Engineer: What is the target?

Analyst: It is a DUF4145 domain-containing protein from Bacillota, possibly just one domain of it. The site is a mostly helical surface with nonpolar patches, bordered by charged residues and loops.

Engineer: The target sequence is: MELSQFINVADLHSKTEIEKVKIIAFYNNFLSHESDFDLDEVFNLLQSIGHPISNRSRLKGYLAKSKDFKKSTTKGKYIIVPSVKQQLQNKYGKFLINEEEILSSSEVLDQNLFLGKRGFLDKLIRQINSCYSNNCFDACAVLMRRVFEIVLILAYENKGVENEIKVNGDYVMLERIVANAVQNATLHISRSRNEYDAIRDLGNFAAHKIHFNTRKSDIDNIKQTYRVCLEELYYIAGLLK

The starting design, a 76-residue minibinder, is: GDDDFSDFSSSRYFRYLEEDFEIVFKQVERNFESYKKDPKAKDKSEEQIESRVKVFIEMRKEFKELMKELREFRRQ

The predicted pose of the binder on its target:
């Protein structure tokens, strides 16, 4: 979850200044995987999002005396004590994306999982994530559908059953491939027909140039389904072991 | 690897992939023009605008290289 979204769901506006510091320090440490924080950086971050601390010196003095914080071994840095950190996790952890969701909030596909298998696929995966991060959502959807089709076909070829989806040496349209795939005894696909149908329909309007109006939410709504289905296909295609 | 495009390269999906790249280029250009015309864009520095242009150029270059690879693979 991006910072701007997090401050809204945490209702940062209603919090005291010390609570704002705790919440923002907790958020920042969660993303960076660090155990300490620089107080002036937290103050600057709060100012940048429209929540400036009214008296930084007074708040520093309060924080230095507070049992909720302790000084880090790194000069000028502080640590949220473990009991307070647990309270913050209990209150706000549901709004933070777990490590997989944090990595995925800025991208469609986890490049650590999918890259390094096939050079051409690697380039397409990078372009999916680039389109997503640059708000090119019609392009993102079209590429996502195409990568899904390519990997599905590679799964057939790896299992030696690609002739089931060819007519006169050419692969049939994706709708017919999906219909065969979800009930194919050799592929052993565990994901549902409905999941495959949703991915098949991804980018249909963009490819037909009807709208060019795919929204970020359209990608976000299918992202998890797409990841799970594509990962399964990577295993069936022999790209993952 | 050398067999990234096995039997797949001879299929109509490679033609569809070329059409997909055209859609990608059109949207990147359209989004760049819309970004420049956004009333909020005047709050952005010239460096931010040029950074987005650089992304577009790199994306187009990579897609052109991908298309070249597809055509060369088909000739093997």
């Amino acid at each position: 979850m991006e910072l701007s979204q997090f401050i809204n769901v945490a209702d940062l506006h209603s919090k005291t200044e010390i609570e704002k510091v705790k919440i923002i320090a907790f958020y920042n440490n969660f993303l960076s995987h660090e155990s300490d924080f620089d107080l002036d950086e937290v103050f600057n971050l709060l100012q940048s999002i429209g929540h400036p601390i009214s008296n930084r010196s007074r708040l520093k003095g309060y924080l230095a005396k507070s049992k909720d914080f302790k000084k880090s071994t790194t000069k000028g840095k502080y640590i949220i004590v473990p009991s307070v950190k647990q309270q913050l996790q209990n209150k706000y952890g549901k709004f933070l994306i777990n490590e997989e969701e944090i990595l995925s909030s800025s991208e469609v596909l986890d490049q650590n999982l999918f890259l390094g298998k096939r050079g051409f696929l690697d380039k397409l995966i990078r372009q999916i994530n680039s389109c997503y991060s640059n708000n090119c959502f019609d392009a993102c959807a079209v590429l996502m559908r195409r990568v899904f089709e390519i990997v599905l076909i590679l799964a057939y070829e790896n299992k030696g059953v690609e002739n089931e989806i060819k007519v006169n040496g050419d692969y049939v349209m994706l709708e017919r491939i999906v219909a065969n795939a979800v009930q194919n005894a050799t592929l052993h696909i565990s994901r549902s027909r409905n999941e495959y149908d949703a991915i098949r329909d991804l980018g249909n309007f963009a490819a037909h140039k009807i709208h060019f109006n795919t929204r970020k939410s359209d990608i976000d709504n299918i992202k998890q389904t797409y990841r799970v289905c594509l990962e399964e296909l990577y295993y069936i295609a022999g790209l993952l072991k | 690897g050398d067999d990234d495009f096995s039997d797949f390269s001879s299929s109509r999906y490679f033609r569809y992939l070329e059409e997909d790249f055209e859609i990608v280029f059109k949207q990147v250009e359209r989004n760049f023009e819309s970004y420049k015309k956004d009333p909020k864009a005047k709050d952005k520095s010239e460096e931010q605008i040029e950074s987005r242009v650089k992304v577009f150029i790199e994306m187009r270059k990579e897609f052109k290289e991908l298309m070249k690879e597809l055509r060369e693979f088909r000739r093997q």

How should I read the comparisons?

Analyst: All structures and outcomes here come from a structural model, so they are plausible predictions that no measurement has verified. Each mutant is compared with the parent sequence, the best design so far. Residues numbered above 100 are the target's, and the rest are the binder's.

Engineer: What does Val28Gln + Leu70Arg do?

Analyst: Predicted affinity falls. In helix 1, Val28 grazes Cys136, while Gln28 grazes Asp138. Position 70, in helix 3, has no lasting target contact either way. The binder shifts, taking Tyr16 off Met173 and Ile23 off Ala207, so the cost may be indirect.

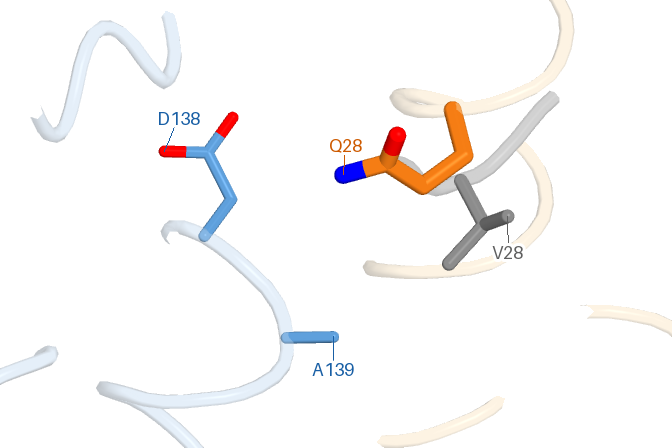
Val28Gln near target Asp138 and Ala139, with the old binder overlaid on the new pose, the old side chain gray, the new orange and target residues blue. The close-ups each come from a single predicted structure, whose polar contacts are dashed; the text goes by what most predictions agree on, which may be fewer bonds.

Engineer: And Tyr13Leu + Gln27Phe, both in helix 1?

Analyst: The score is about level, so the parent sequence stays. Leu13 packs against Ile150, giving up tyrosine's contacts with Glu149, Ile153 and Tyr171 and its hydrogen bond to the Val172 backbone. Phe27 reaches Ile210 but cannot make glutamine's hydrogen bonds to the backbone of Asp138 and Ala139. Gains and losses may cancel.

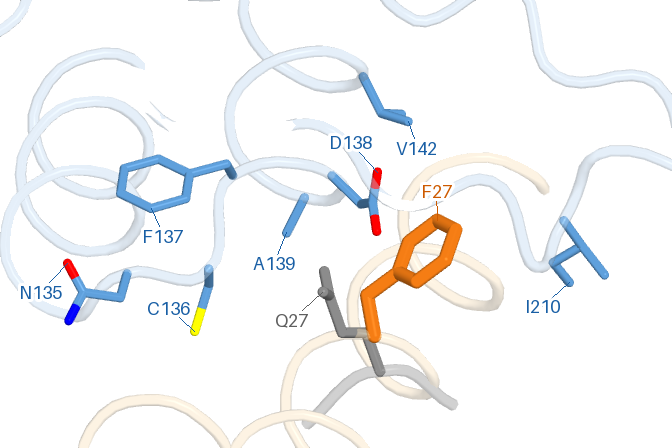
Gln27Phe beside target Asp138, Ala139 and Ile210.

Engineer: What about Asp4Met + Val24Phe + Arg52Gln + Val55Leu?

Analyst: It is far inferior by the score, and the model cannot place it reliably. In the parent sequence, loop residue Asp4 forms a salt bridge with Arg118, which methionine cannot do. Val24 in helix 1 fits against Ala139 and Leu143, where a ring might be too big. Arg52 and Val55 in helix 3 only brush Asn134. No single edit can be blamed.

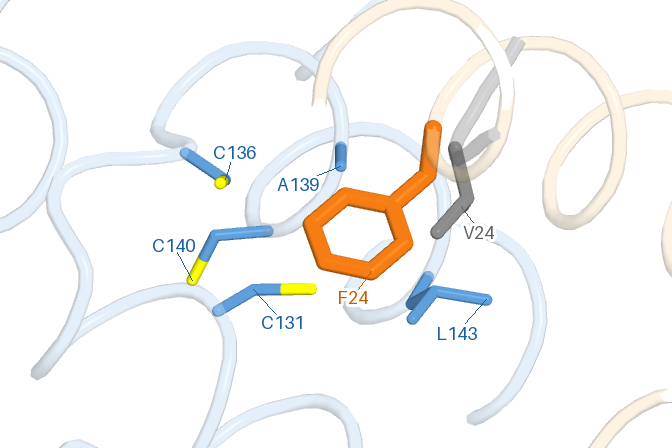
Val24Phe overlaid on the earlier pose, near target Ala139 and Leu143.

Engineer: How does Phe63Val fare alone?

Analyst: It is predicted to boost binding and becomes the parent sequence. Phe63 in helix 3 lies against Gln127 and Leu143, whereas valine hardly reaches Gln127. However, Leu66 now packs against Gln127, and Gln27 gains a hydrogen bond to Asp138. Removing the ring may let the rest of the interface settle better.

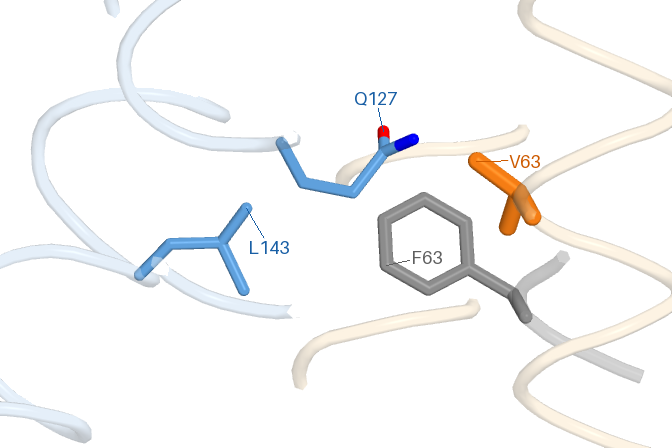
Phe63Val with target Gln127 and Leu143.

Engineer: What happens with Ser11Pro?

Analyst: Predicted affinity holds steady, and the edit is not kept. Neither residue makes a stable target contact from the start of helix 1, where proline is generally tolerated. Elsewhere, Asn31 loses its packing against Cys136.

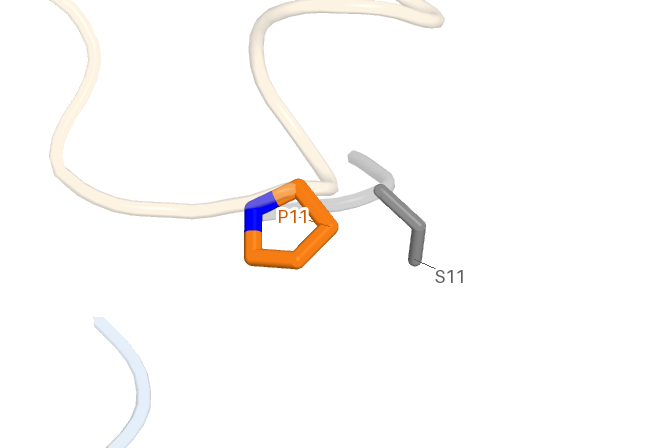
Ser11Pro with the old binder overlaid on the new pose and no target residue close enough to draw.

Engineer: And Phe8Tyr + Arg30Phe + Met59Asp + Leu66Val?

Analyst: This is expected to hurt badly. Tyr8 in the loop keeps Phe120 and Ile150, and Phe30 in helix 1 keeps Phe212. In helix 3, Asp59 replaces methionine's packing against Cys131 and Asn134 with hydrogen bonds to Ser130 and Asn134. Val66 only skims Lys123, where leucine rests on both Lys123 and Gln127. Phe21 also leaves Phe120. Lost nonpolar packing and the cost of stripping water from aspartate are plausible causes.

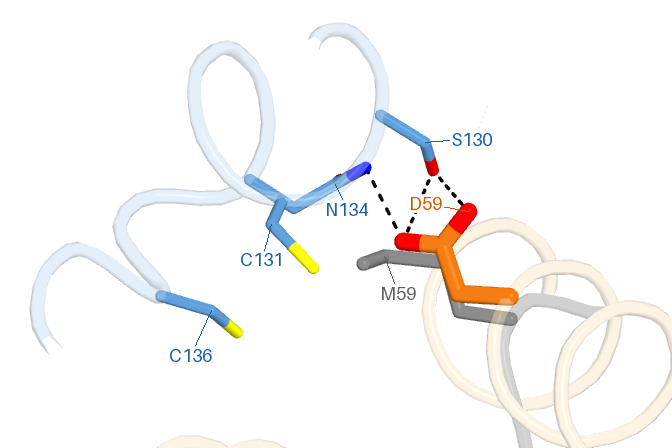
Met59Asp among target Ser130, Cys131 and Asn134.

Engineer: What does Tyr13Leu + Asn31Val give?

Analyst: It is superior by the score, and both edits enter the parent sequence. Leu13 again trades Ile153 and Tyr171 for Ile150, while Ser10 and Ser11 gain hydrogen bonds to Asp170. Farther along helix 1, Val31 keeps Cys136 but drops asparagine's hydrogen bond to the Asn135 backbone. Both aliphatic side chains seem suited to their nonpolar neighbors, though neither edit is isolated.

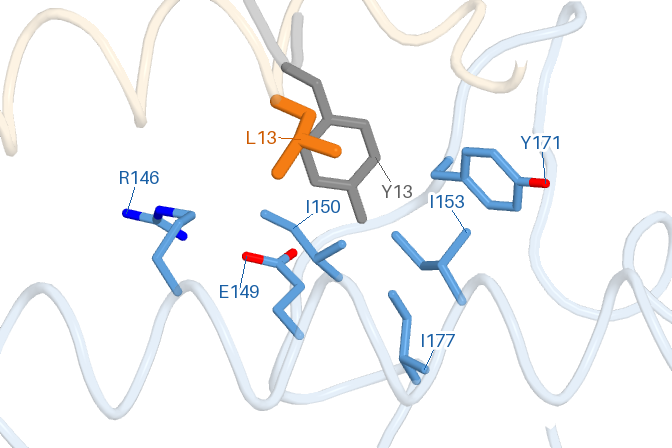
Tyr13Leu near target Ile150, Ile153 and Tyr171.

Engineer: How about Asp7Glu + Ser11Pro + Val28Ile + Arg30Ser?

Analyst: Predicted affinity rises, and all four carry forward. Glu7 in the loop preserves aspartate's salt bridge with Arg118. In helix 1, Pro11 rests against Asp170 instead of hydrogen bonding to it, and Ile28, like valine, just grazes Cys136. Ser30 touches Phe212, while arginine has no steady partner in the parent sequence. The Arg12 backbone gains a hydrogen bond to Asp170, and Glu69 reaches Phe120. Several small adjustments may add up.

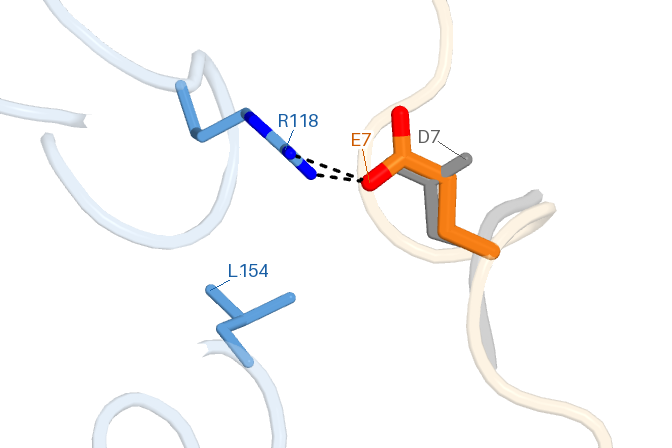
Asp7Glu near target Arg118 and Leu154, with the old binder overlaid on the new pose.

Engineer: What comes of Ser9Thr + Lys54Arg?

Analyst: The pair is computed to be neutral and is left out. Ser9 in the loop only brushes Gly169, and threonine makes no lasting contact. Position 54 in helix 3 stays clear of the target with either basic side chain.

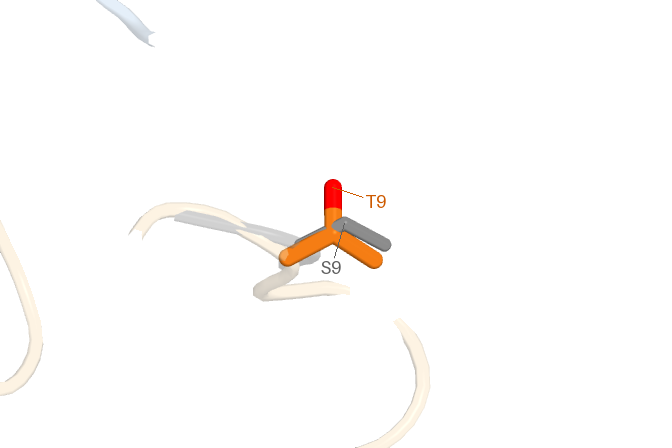
Ser9Thr, with no target residue close enough to draw.

Engineer: And Ser9Thr + Leu13Asn + Val63Ile + Leu70Phe?

Analyst: That combination is computed to be unfavorable. Thr9 again has no steady partner. Polar Asn13 gives up Ile150 and scarcely meets Ile153. Ile63 packs against Gln127, but Leu66 loses that contact, and Phe70 lacks leucine's faint touch on Phe120. Phe21 also comes off Leu143. Poorer cover of Ile150 and renewed bulk at 63 could both contribute.

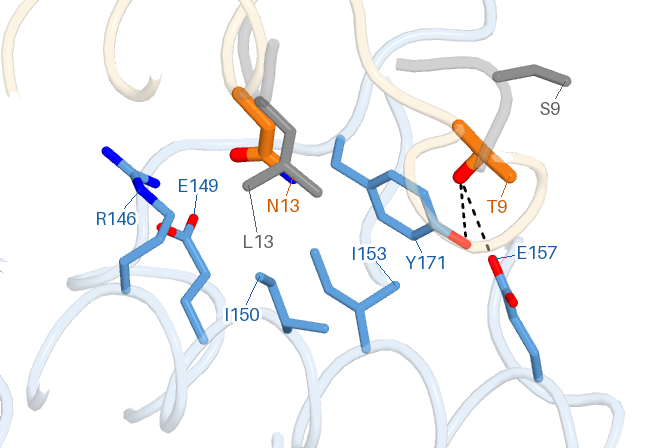
Leu13Asn and Ser9Thr, with target Ile150, Ile153 and Tyr171.

Engineer: What does Ile23Val do?

Analyst: The score barely moves, so isoleucine stays. Midway along helix 1, the shorter valine keeps Val142 but no longer reaches Ala207, suggesting that the latter contact is dispensable.

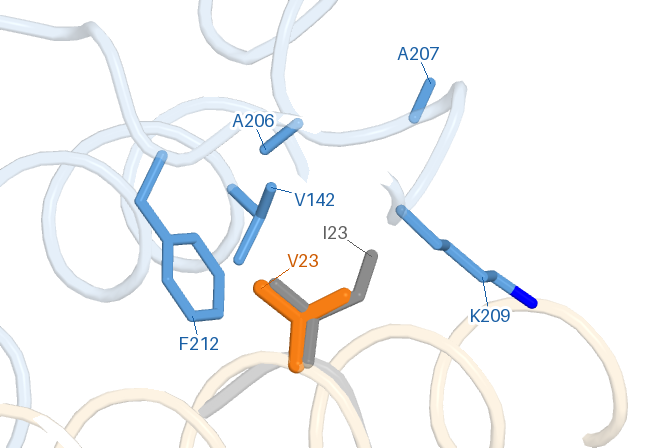
Ile23Val near target Val142 and Ala207.

Engineer: How does Phe8Glu + Pro11Phe + Arg12Tyr + Phe73Met compare?

Analyst: It is predicted to diminish binding. Glu8 abandons the nonpolar patch of Ile150, Ile153 and Leu154 for Lys166 and Tyr171, and Phe11 loses Asp170. Tyr12 exchanges arginine's hold on Asp170 and Met173 for packing against Glu149, Ile153 and Tyr171, with hydrogen bonds to Glu149 and the Val172 backbone. Met73 in helix 3 keeps Phe120. The salt bridge from Glu7 to Arg118 disappears too. Tyrosine's new contacts apparently cannot repay the losses around it.

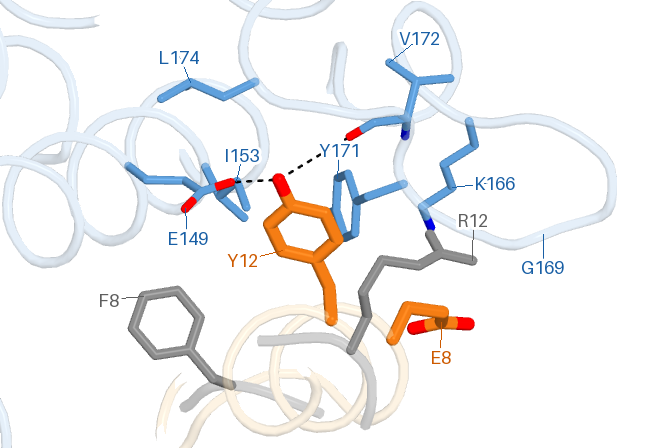
Arg12Tyr and Phe8Glu near target Glu149, Ile153, Lys166 and Tyr171.

Engineer: And Phe5Val + Arg52Lys?

Analyst: Predicted affinity is essentially unchanged, and neither edit is adopted. Val5 in the loop loses the ring's contact with Phe120, perhaps tolerably because other binder residues surround it. Lys52 retains arginine's hydrogen bond to Asn134, though not its packing. Glu62 loses its hydrogen bond to Gln127 as helix 3 contacts rearrange.

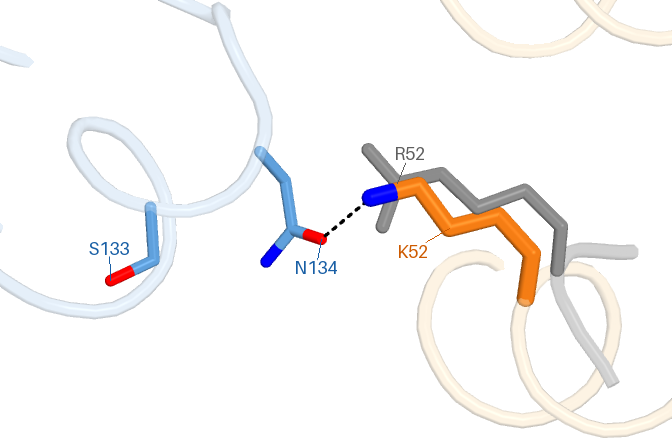
Arg52Lys beside target Ser133 and Asn134.

Engineer: What about Leu13Thr + Ser30Leu + Val55Ala + Glu62Lys?

Analyst: This mutant is inferior by the score. Thr13 only skims Ile150 and Ile153, and Lys62 lacks glutamate's hydrogen bond to Gln127. Leu30 still meets Phe212, and Ala55 remains marginal at Asn134. Ile23 also loses Val142 and Ala207. Looser packing along helix 1 is one possible explanation.

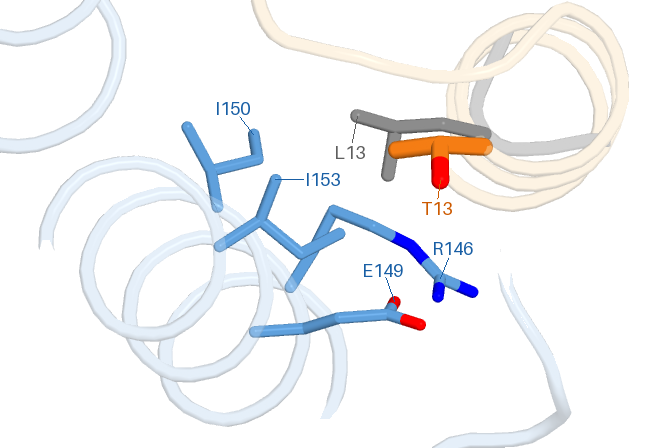
Leu13Thr near target Ile150 and Ile153.

Engineer: What happens with Leu13Ala + Glu58Gln?

Analyst: The pair is expected to hurt. Ala13 no longer reaches Ile150, and Ser10 and Arg12 lose their hydrogen bonds to Asp170, although Ser9 finds Glu157 and Tyr171. Position 58 in helix 3 has no steady target contact before or after, making the loss of leucine the likelier cause.

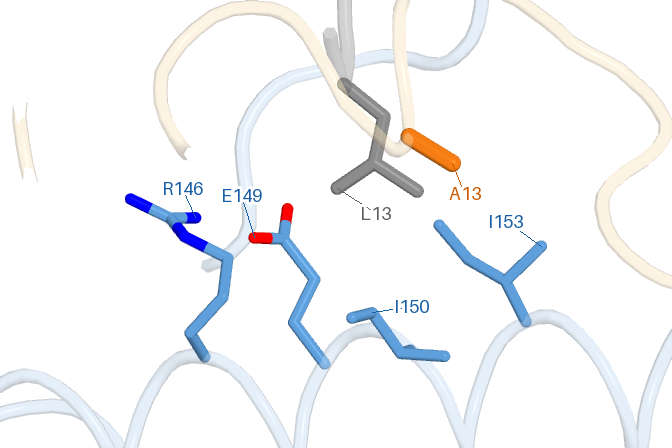
Leu13Ala with target Arg146, Ile150 and Ile153.

Engineer: And Leu13Phe + Tyr16Phe + Ile23Pro + Gln27Asn?

Analyst: Predicted affinity falls sharply, and no dependable pose emerges. In the parent sequence, Leu13 covers Ile150, Tyr16 lies against Arg146 and Met173, Ile23 meets Val142 and Ala207, and Gln27 hydrogen bonds to Asp138 and Ala139. Proline could disrupt the middle of helix 1, and asparagine may be too short, but these are inferences from general chemistry.

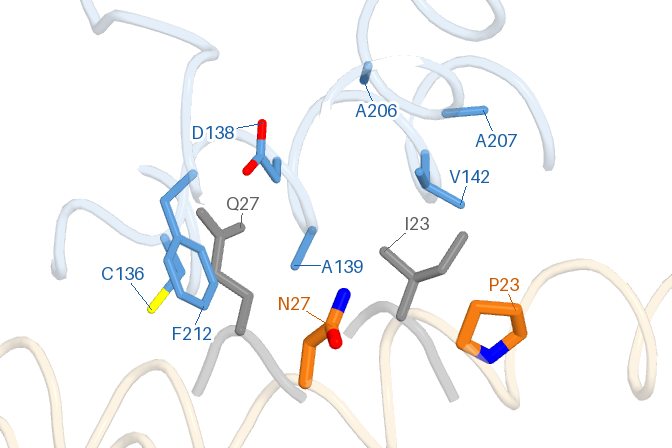
Gln27Asn and Ile23Pro near target Asp138, Ala139, Val142 and Ala207.

Engineer: What does Ser10His + Phe73Leu give?

Analyst: It is comparable by the score, so the parent sequence stands. His10 in the loop leans on Asp170 in place of serine's hydrogen bond, Arg12 loses its backbone bond there, and Leu73 loses Phe120. These contacts appear to have some slack.

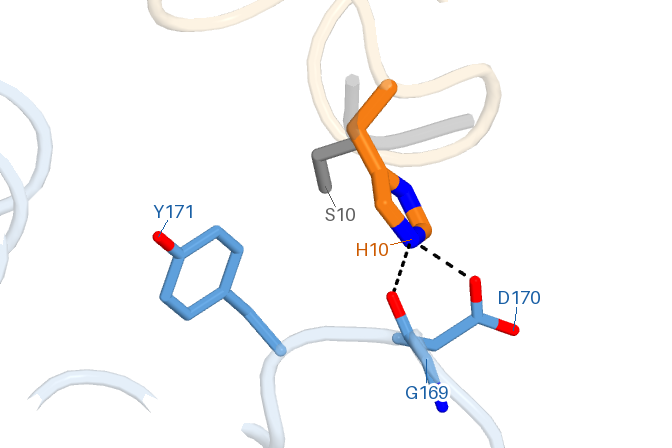
Ser10His near target Gly169, Asp170 and Tyr171.

Engineer: And Phe8Leu?

Analyst: It is computed to be roughly neutral and is not retained. Leucine keeps Ile150 and picks up Phe120 while releasing Ile153 and Leu154. This position seems to accept a sizable nonpolar side chain without needing a ring.

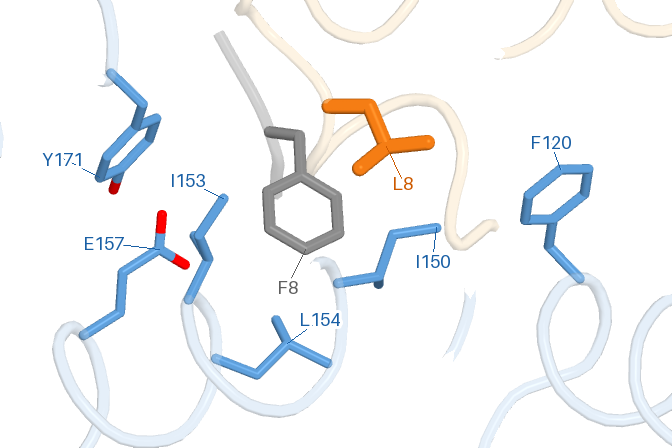
Phe8Leu among target Phe120, Ile150, Ile153 and Leu154.

Engineer: Which design is best overall?

Analyst: The one carrying Asp7Glu + Ser11Pro + Tyr13Leu + Val28Ile + Arg30Ser + Asn31Val + Phe63Val. It is far superior to the start by the score, and its interface is confidently predicted.

Its sequence is: GDDDFSEFSSPRLFRYLEEDFEIVFKQIESVFESYKKDPKAKDKSEEQIESRVKVFIEMRKEVKELMKELREFRRQ

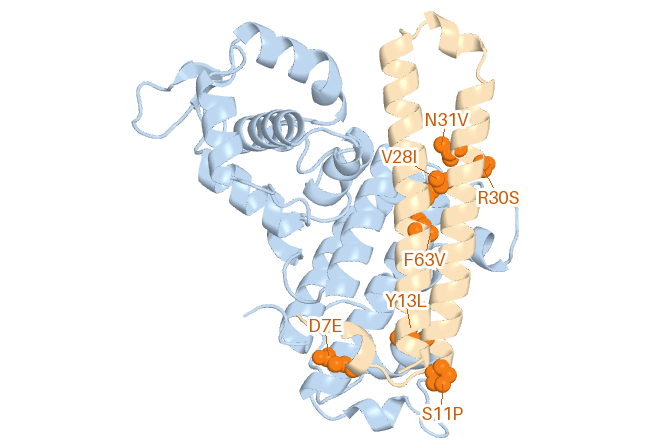
The final complex, with the target pale blue, the binder pale orange and side chains that differ from the start as orange spheres.

Engineer: What does this target want from a binder?

Analyst: The predictions favor a nonpolar strip running from the first loop along helix 1. Phenylalanine or leucine at 8, with Leu13 and Leu17, covers the Ile150 patch. Phe21 meets Phe120, Leu124 and Leu143, compact Val24 fits against Ala139, and Val31 rests on Cys136. Helix 3 adds Met59 against Cys131 and Leu66 against Phe120, Lys123 and Gln127, with valine preferred to phenylalanine at 63.

Around that strip, the modelled complex pairs acidic Glu7, Asp20 and Glu69 with Arg118, Arg146 and Lys123, while Asp4 and Gln27 hydrogen bond to the target's backbone. Some of these positions are never varied, so their roles rest on contacts alone.

The predictions argue against small or polar residues at 13, charge at 8 or 59, a ring at 24, shortening Leu66 and proline in the middle of helix 1. Each of those warnings comes from a mutant with several edits, so the individual blame remains an inference.